# Reading a Nanobody Interface on a Zinc Finger Domain, Edit by Edit

The surface covered here is mostly one strand of the target, running from E67 to R72, with F68 at its centre. Beside it lie a second strand (K59 to I63), a stretch near the start of the chain (L5 to T7) and a basic patch, R14 and K15, close to Y17. The target is an Spt4/RpoE2 zinc finger domain-containing protein from Gammaproteobacteria, and the binder is a nanobody.

Target sequence: MSWSLRTESKPRARKAYECDACEWLINVGTDDLSDDELTLYEQAKNESFSIQPGQTYVKVEGIWDGEFTVFRARLEMHALCIKHNIYDC

Starting binder sequence: QVQLVESGGGLVQAGGSLRLSCAASGYTSDNYIMGWFRQAPGKEREGVAAMFLGSGSTLYADSVKGRFTISRDKGKNTVYLQMDSLKPEDTATYYCAALDTDVSYGYPPQWGQGTQVTVSS

Predicted complex (target, then binder):
């Protein structure tokens, strides 16, 4: 499923948020990640798979699968999910 | 928790117009998205129009661009959907929905009970 209507921004986190890209990647699995990409994964894991206060992150707001949805992700984890088609699963 | 009440649905001839209203009780936050979804029998629910209450930015489905307009009466906590040039394929139950964009991913929006719009050919 994809967004039917959306807007995207890159705000600075005012508090900790769950990283939704991280949850997607955990659920799909890391078998296809390179060693460098696994290092990024482990860094996110060391921060509890969260966006930390002060970090710039991806925020997507709109309509996903027939309802209003907000999605937040660490920049590097979102990039990995796009590269590996994680959101297509 | 916000409560949403829709009104303004009905039966109209193709080419006609309707204005839907969604009155929201109990919220004043600029963090909300508010808008309209529709579902016809046997079809999946789809987004029609949305407004970000803080910025006033709007989003429209391609199928309604130029025909439908979402607007807000800030003093009454009411969001409207002006529907012009209606077509039979616009026939559906229309639902108002609202979500506080400060919530976690997967948190469900609030839904109204729906109002029927029927467009006869």
């Amino acid at each position: 499923m994809s967004w039917s209507l959306r807007t995207e921004s890159k705000p600075r986190a005012r508090k900790a948020y769950e990283c939704d890209a991280c949850e997607w990647l955990i659920n799909v699995g890391t078998d296809d990640l390179s060693d460098d990409e696994l290092t990024l994964y482990e860094q996110a894991k060391n921060e509890s798979f969260s966006i930390q206060p002060g970090q710039t992150y991806v925020k997507v707001e709109g309509i996903w699968d027939g309802e209003f949805t907000v999605f937040r992700a660490r920049l590097e984890m979102h990039a990995l999910c796009i590269k590996h088609n994680i959101y297509d699963c | 928790q916000v409560q949403l009440v829709e009104s303004g649905g009905g039966l109209v001839q193709a080419g006609g117009s309707l204005r839907l209203s969604c009155a929201a009780s109990g919220y004043t936050s600029d963090n909300y998205i508010m808008g309209w979804f529709r579902q016809a029998p046997g079809k999946e629910r789809e987004g029609v129009a949305a407004m970000f209450l803080g910025s006033g930015s709007t989003l429209y489905a391609d199928s309604v661009k130029g025909r439908f307009t979402i607007s807000r009466d800030k003093g009454k906590n009411t969001v409207y959907l002006q529907m012009d040039s209606l077509k039979p394929e616009d026939t559906a139950t229309y639902y108002c929905a609202a979500l506080d964009t400060d919530v976690s991913y997967g948190y469900p929006p609030q839904w109204g009970q729906g109002t029927q719009v029927t467009v006869s050919s």

Residues are numbered sequentially along each chain as shown. Structures and binding outcomes alike are computed estimates, drawn from predicted interfaces; nobody has measured them.

In the starting design, the binder's I33, F37, A50, A97, L99 and P109 all pack on the target's F68. At one edge, binder F52 and L59 cover target T7, E61, L5 and R6. At the other, binder D102 forms a salt bridge with target R14 and K15, while Y105 reaches D20, W24, T69 and F71. Each round below tests one set of edits on the incumbent, the best design so far.

## 1. G35L, V103F and Y105K

Q: Briefly: G35L, V103F and Y105K together, and predicted binding?

A: Impairs it, by a large margin, so the starting design remains the incumbent. Before the edits, Y105 packs on target D20, T69 and F71 and hydrogen-bonds to W24, V103 makes a backbone hydrogen bond to R72, and G35 sits near F68. Afterwards the model finds no placement it trusts, so the new contacts can't be read. One likely factor is that lysine cannot replace tyrosine's aromatic packing, but the three edits are not separated.

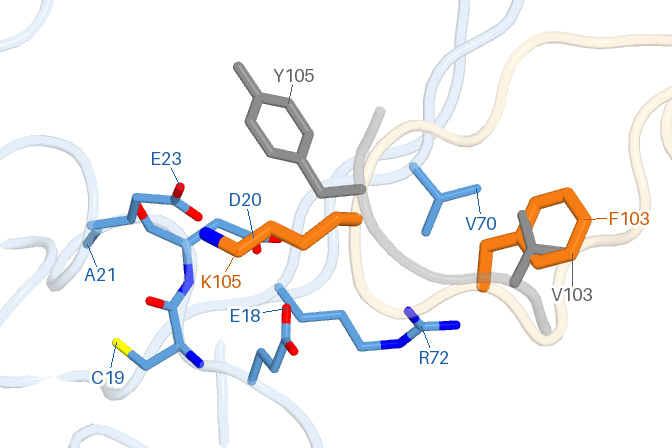
Y105K and V103F laid onto the earlier design's pose, near target D20, V70 and R72; the old side chains are gray, the new ones orange and the target's residues blue. Only one of the repeated predictions is pictured each time, with dashes for its possible hydrogen bonds; some don't hold up in repeat predictions, and the text doesn't count them.

## 2. L99A and S104P

Q: Would L99A with S104P be a gain or a loss for predicted binding to the target?

A: A loss, and a large one; the incumbent stands. L99 in CDR3 packs on target F68 and T69, while S104 only grazes R72. With both edits in place, the predicted complex is no longer reliable. Alanine keeps little of leucine's greasy surface, which plausibly matters beside F68, though proline's stiffness could also contribute.

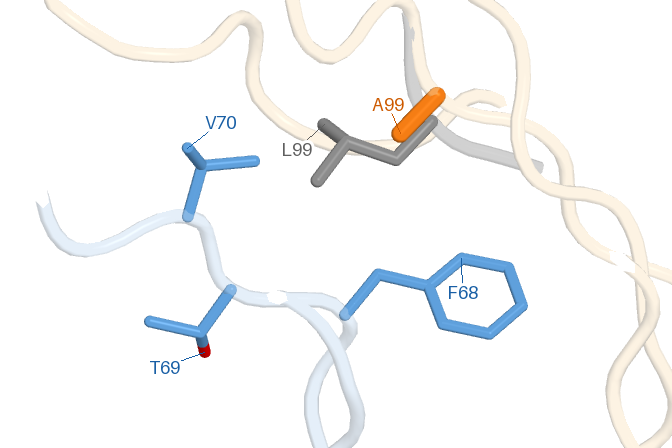
L99A in CDR3, with target F68, T69 and V70.

## 3. S104P, Y105H and P109T

Q: Does the set S104P, Y105H and P109T reduce predicted binding to the target?

A: No, it increases it, and all three edits carry forward in a new incumbent. H105 gives up the contacts with W24, T69 and F71, but it still packs on D20 and its side chain now hydrogen-bonds to the backbone of V70. T109 keeps packing on F68, lets go of E67, and adds a side-chain hydrogen bond to F68's backbone. P104 still only grazes R72. Nearby, D102 gains a hydrogen bond to Y17 and a backbone one to R72. The likely benefit is that small polar groups satisfy the strand's exposed backbone. S104P also appears in round 2, so its presence here shifts suspicion for that loss towards L99A.

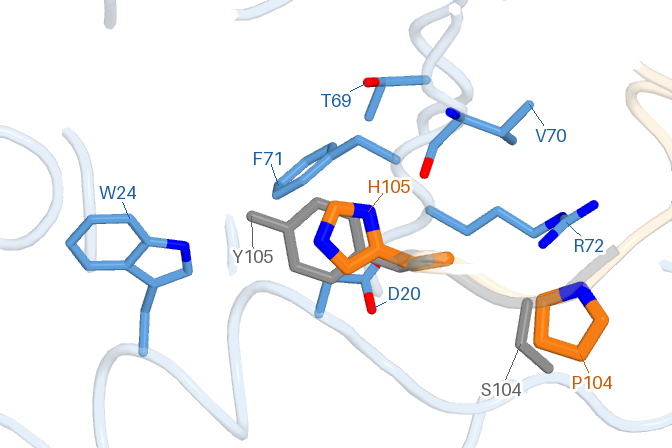
Y105H and S104P in CDR3, with target D20, V70 and R72.

## 4. A97V and P104S

Q: Does the A97V, P104S variant hold on to the target more tightly in the model?

A: Seemingly not; its predicted grip loosens severely, and the incumbent stays. A97 packs on F68, and P104 lies at the fringe near R72. The variant yields no dependable pose. Valine is bulkier than alanine, so crowding against F68 is a reasonable guess, but P104S changes at the same time and could share the blame.

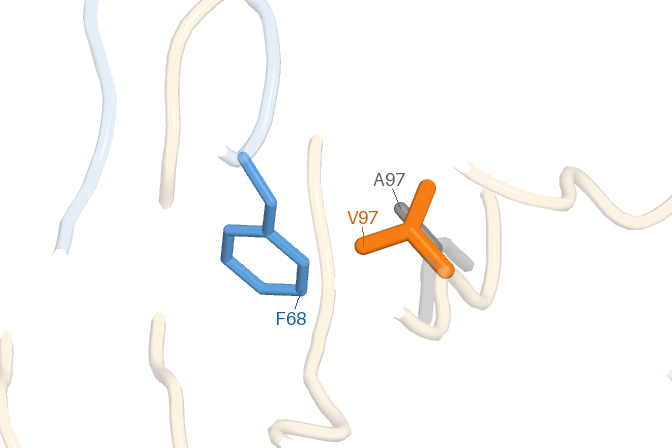
A97V in CDR3, with target F68.

## 5. S55T, V103R and Y107G

Q: Which direction does the predicted affinity for the target move with S55T, V103R and Y107G?

A: Downward, by a plain but not extreme step, so none of the three is kept. Positions 55 and 107 have no steady target contact before or after. R103 keeps the backbone hydrogen bond to R72, yet its neighbours shift: H105 leaves D20 and V70's backbone for E18, and D102 loses its backbone bond to R72. Arginine brings positive charge towards a target region that already holds R72, R14 and K15, so repulsion may be part of the cause.

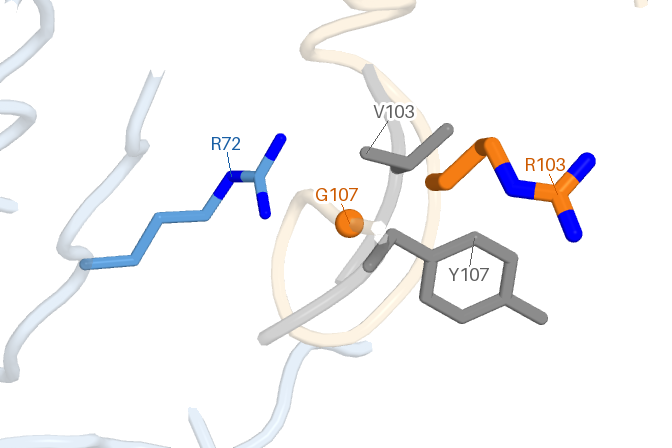
V103R and Y107G in CDR3, with target R72.

## 6. L59E and L99P

Q: Predict the consequence of L59E with L99P for target engagement.

A: Probably much weaker engagement, and the incumbent is unchanged. L59 in CDR2 packs on target L5 and R6; L99 packs on F68 and T69. Neither replacement can be assigned contacts, because the model has no convincing pose. Glutamate puts a charge beside greasy L5, and proline takes away leucine's shape at F68. Either could hurt, and this round cannot say which does.

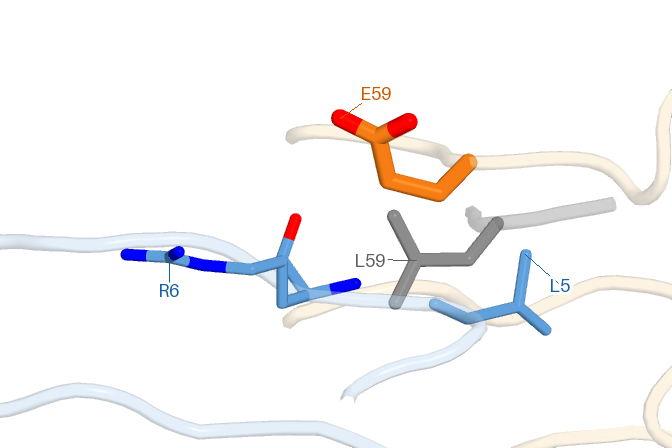
L59E in CDR2, with target L5 and R6.

## 7. I33N and A97Y

Q: Briefly: I33N plus A97Y, and predicted binding?

A: Impairs it, heavily; the incumbent holds its place. Both original residues pack on F68, I33 from CDR1 and A97 from CDR3. After the edits the interface can't be placed with confidence. Asparagine is polar where isoleucine is greasy, and tyrosine is far larger than alanine, so a poorer fit around F68 is the natural inference, with the two effects left entangled.

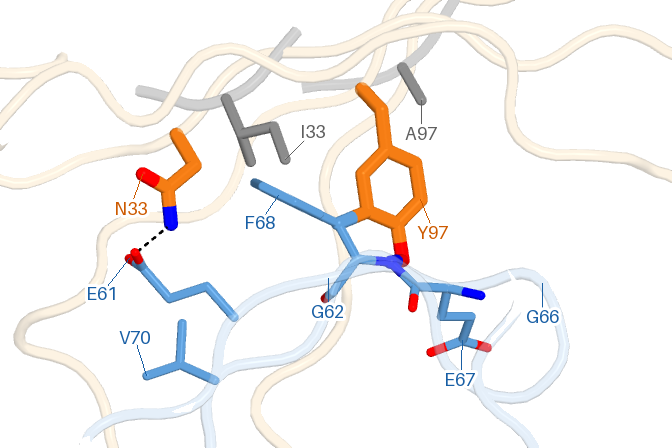
I33N and A97Y, with target E61, F68 and V70.

## 8. G35S, D102S and T109M

Q: Would G35S, D102S and T109M be a gain or a loss for predicted binding to the target?

A: A loss, again a large one, and nothing is carried forward. In the incumbent, D102 pairs its negative charge with R14 and K15 and also bonds to Y17 and R72. T109 bonds to F68's backbone and packs on its ring, while G35 lies close by. No trustworthy pose survives. Serine has no charge to offer the basic pair, which probably costs something, but all three sites change together.

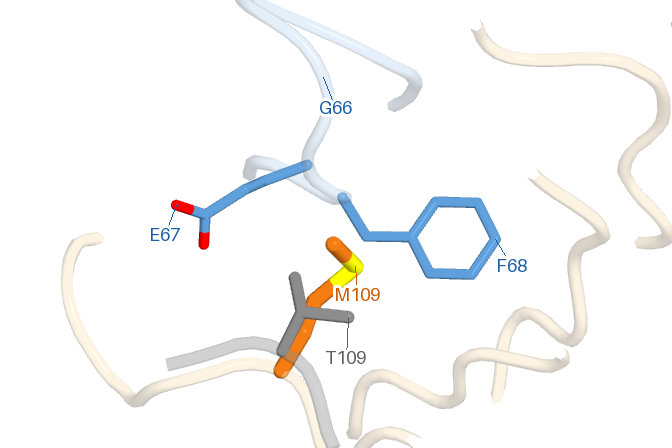
T109M laid onto the earlier design's pose, with target G66, E67 and F68.

## 9. P104G and T109L

Q: Does P104G with T109L reduce predicted binding to the target?

A: Yes, it reduces it greatly, and the incumbent stays. P104 touches R72 only lightly, whereas T109 both packs on F68 and bonds to its backbone through the side chain. The variant's pose is too uncertain to read. Leucine cannot make that side-chain hydrogen bond, a plausible cost, though glycine's added flexibility at 104 is not ruled out.

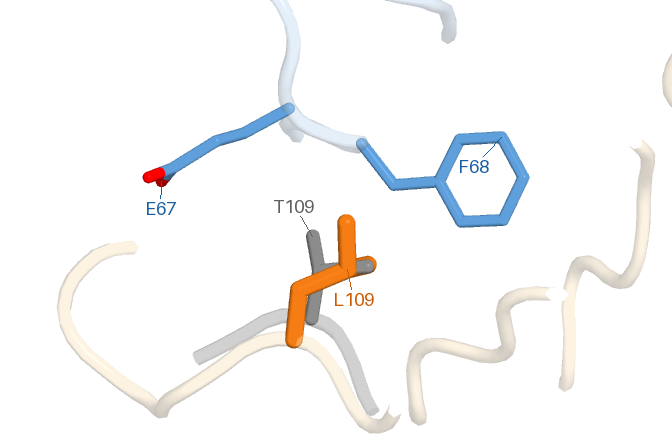
T109L in CDR3, with target E67 and F68.

## 10. L59S and A98W

Q: Does the L59S, A98W variant hold on to the target more tightly in the model?

A: Seemingly not; its predicted grip stays similar, and the incumbent is kept. S59 still packs on L5 but loses R6, and W98, like A98, only brushes F68. Small exchanges follow: I33 reaches E61, F52 reaches G62 and T109 bonds to E67, while T101 loses a hydrogen bond to E61 and D102 its backbone bond to R72. These gains and losses may simply offset each other.

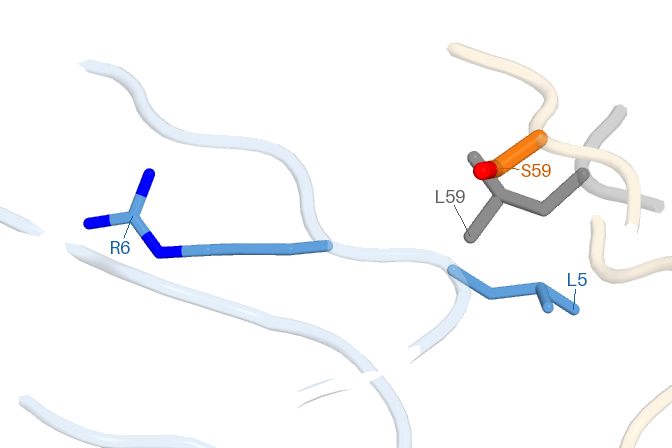
L59S in CDR2, with target L5 and R6.

## 11. I33L and F52M

Q: Which direction does the predicted affinity for the target move with I33L and F52M?

A: Nowhere, or close to it; the incumbent remains. L33 still packs on F68 and adds E61, and M52 still packs on T7 and E61. Elsewhere, T101 loses its bond to E61, D102 its backbone bond to R72, and W111 its packing on E67. Swapping one greasy side chain for another seems to preserve the essentials at both sites.

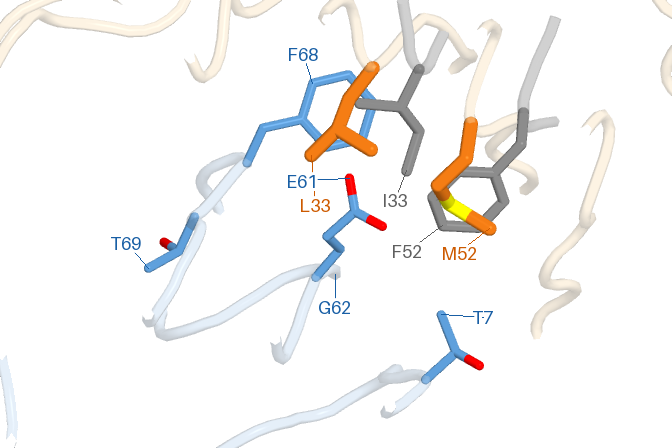
I33L and F52M, with target T7, E61 and F68.

## 12. F52H and A98L

Q: Predict the consequence of F52H with A98L for target engagement.

A: Probably far weaker engagement, so neither edit is kept. F52 packs on T7 and E61, and A98 barely meets F68. The model can't settle the variant's position. Histidine is more polar than phenylalanine and may suit this packing site less well, but A98L is an equally open suspect.

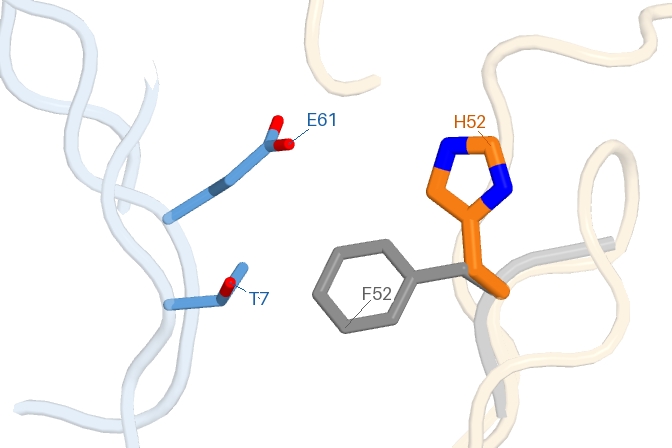
F52H laid onto the earlier design's pose, with target T7 and E61.

## 13. F52W and L59F

Q: Briefly: F52W, L59F and predicted binding?

A: No real effect; the incumbent stays. W52 keeps E61, adding a hydrogen bond to it, and trades T7 for L5. F59 keeps L5 and trades R6 for I63. Both replacements are large and aromatic, and this edge of the interface appears to accommodate them without profit.

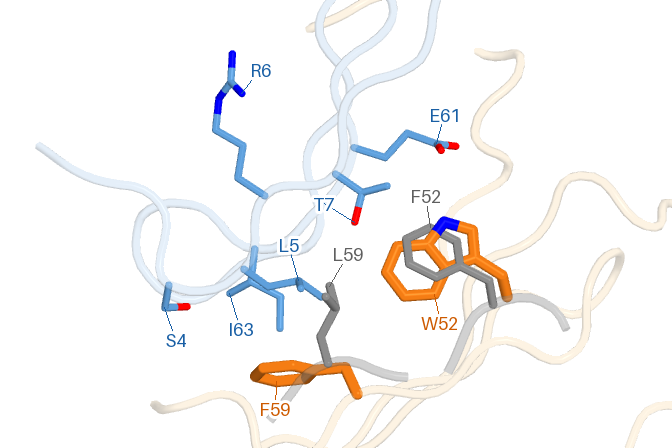
F52W and L59F in CDR2, with target L5, T7, E61 and I63.

## 14. F52L and L59Q

Q: Would F52L with L59Q be a gain or a loss for predicted binding to the target?

A: A gain, a plain one, and both edits join the incumbent. L52 packs on T7 and E61 just as F52 does. Q59 keeps L5 but drops R6, and D102 loses its backbone bond to R72. On paper that is fewer contacts, so the contacts do not explain the improvement, nor do they show which edit matters.

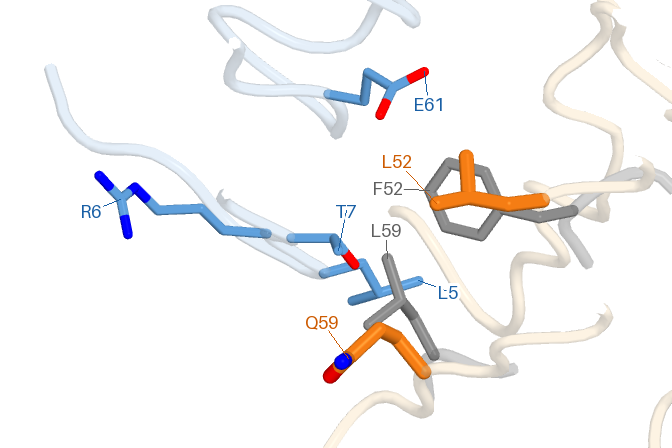
L59Q and F52L in CDR2, with target L5, R6, T7 and E61.

## 15. V103Q and T109S

Q: Does V103Q with T109S reduce predicted binding to the target?

A: No, it increases it, and the pair is carried forward. Q103 keeps the backbone hydrogen bond to R72. S109 keeps the side-chain bond to F68's backbone while giving up the packing on F68. T101, unedited, gains a hydrogen bond to K59, which may help. Glutamine is polar without adding charge, unlike the arginine of round 5.

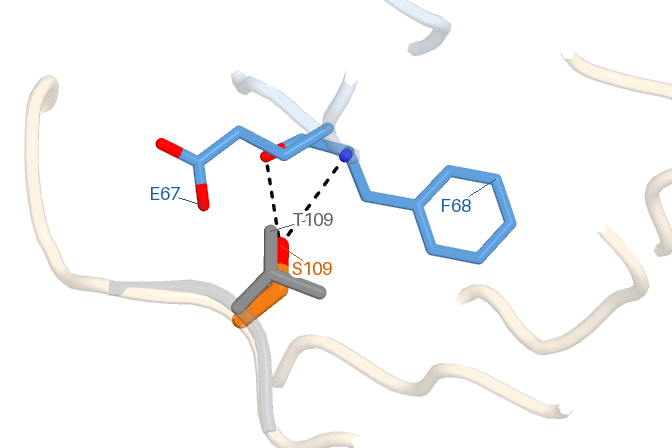
T109S in CDR3, with target E67 and F68.

## 16. L52F and Q59L

Q: Does the L52F, Q59L variant hold on to the target more tightly in the model?

A: Seemingly not; its predicted grip loosens plainly, and the incumbent stays. This round restores the starting residues at both sites. F52 again packs on T7 and E61, and L59 regains R6 alongside L5, yet T101 loses its bond to K59. That lost bond may contribute. The result agrees with round 14 in favoring L52 and Q59 as a pair, without ranking them.

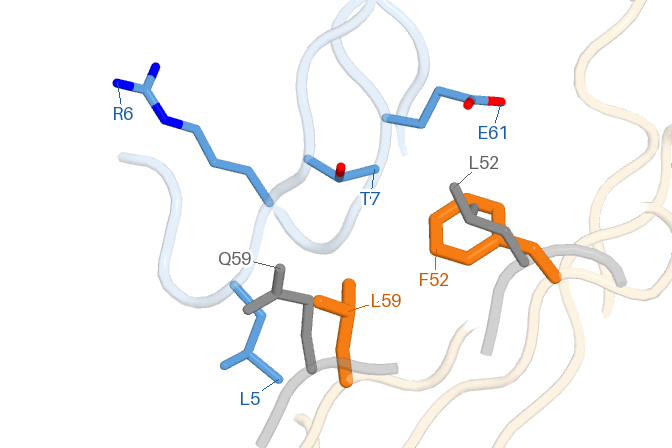
Q59L and L52F in CDR2, with target L5, R6, T7 and E61.

## 17. S57G, D102L and P104L

Q: Which direction does the predicted affinity for the target move with S57G, D102L and P104L?

A: Downward, and steeply, so the incumbent is retained. This time the contacts can be read. L102 merely grazes K15, Y17 and R72, where D102 has a salt bridge to R14 and K15 and a hydrogen bond to Y17. G57 and L104 lose their light touches, and T101 loses its hydrogen bonds to K59 and E61 and its packing on E61. The missing negative charge is the likeliest major cost, though three edits act at once.

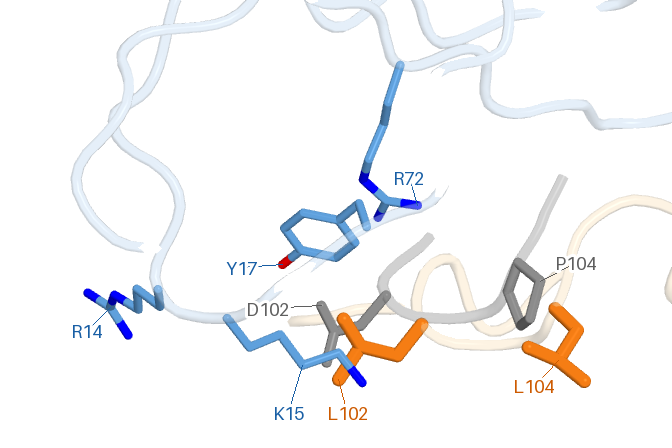
D102L and P104L in CDR3, with target R14, K15, Y17 and R72.

## The best design and what this target wants

The best design is the incumbent from round 15, carrying F52L, L59Q, V103Q, S104P, Y105H and P109S relative to the start. It is predicted to bind far better than the starting design.

Final binder sequence: QVQLVESGGGLVQAGGSLRLSCAASGYTSDNYIMGWFRQAPGKEREGVAAMLLGSGSTQYADSVKGRFTISRDKGKNTVYLQMDSLKPEDTATYYCAALDTDQPHGYPSQWGQGTQVTVSS

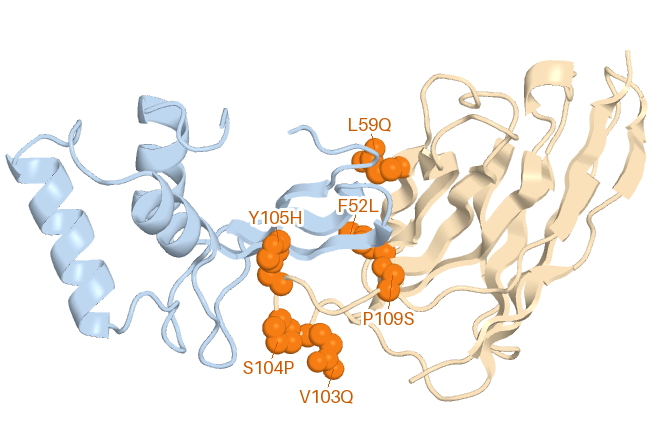
The whole final complex, with the target pale blue, the binder pale orange and the side chains that differ from the start as orange spheres.

The predictions favor a greasy, closely fitted centre around target F68. Leucine at 99 fits that pattern, as does isoleucine or leucine at 33. Small alanine at 97 is the safer choice, since valine and tyrosine both appear in large losses, though never alone.

Across from R14 and K15, keep the negative charge of D102: serine and leucine there both coincide with steep losses. Along the strand, small polar side chains do well, with histidine at 105 and serine or threonine at 109 bonding to the target's backbone. Methionine and leucine at 109 fare badly, again in company. At 103, neutral glutamine looks preferable to arginine, and proline at 104 has yet to be replaced without a large loss, always alongside other edits.

The CDR2 edge is more forgiving. Position 52 accepts several greasy residues, with leucine favored alongside glutamine at 59; histidine at 52 and glutamate at 59 are best avoided, with the caution that neither is tested alone.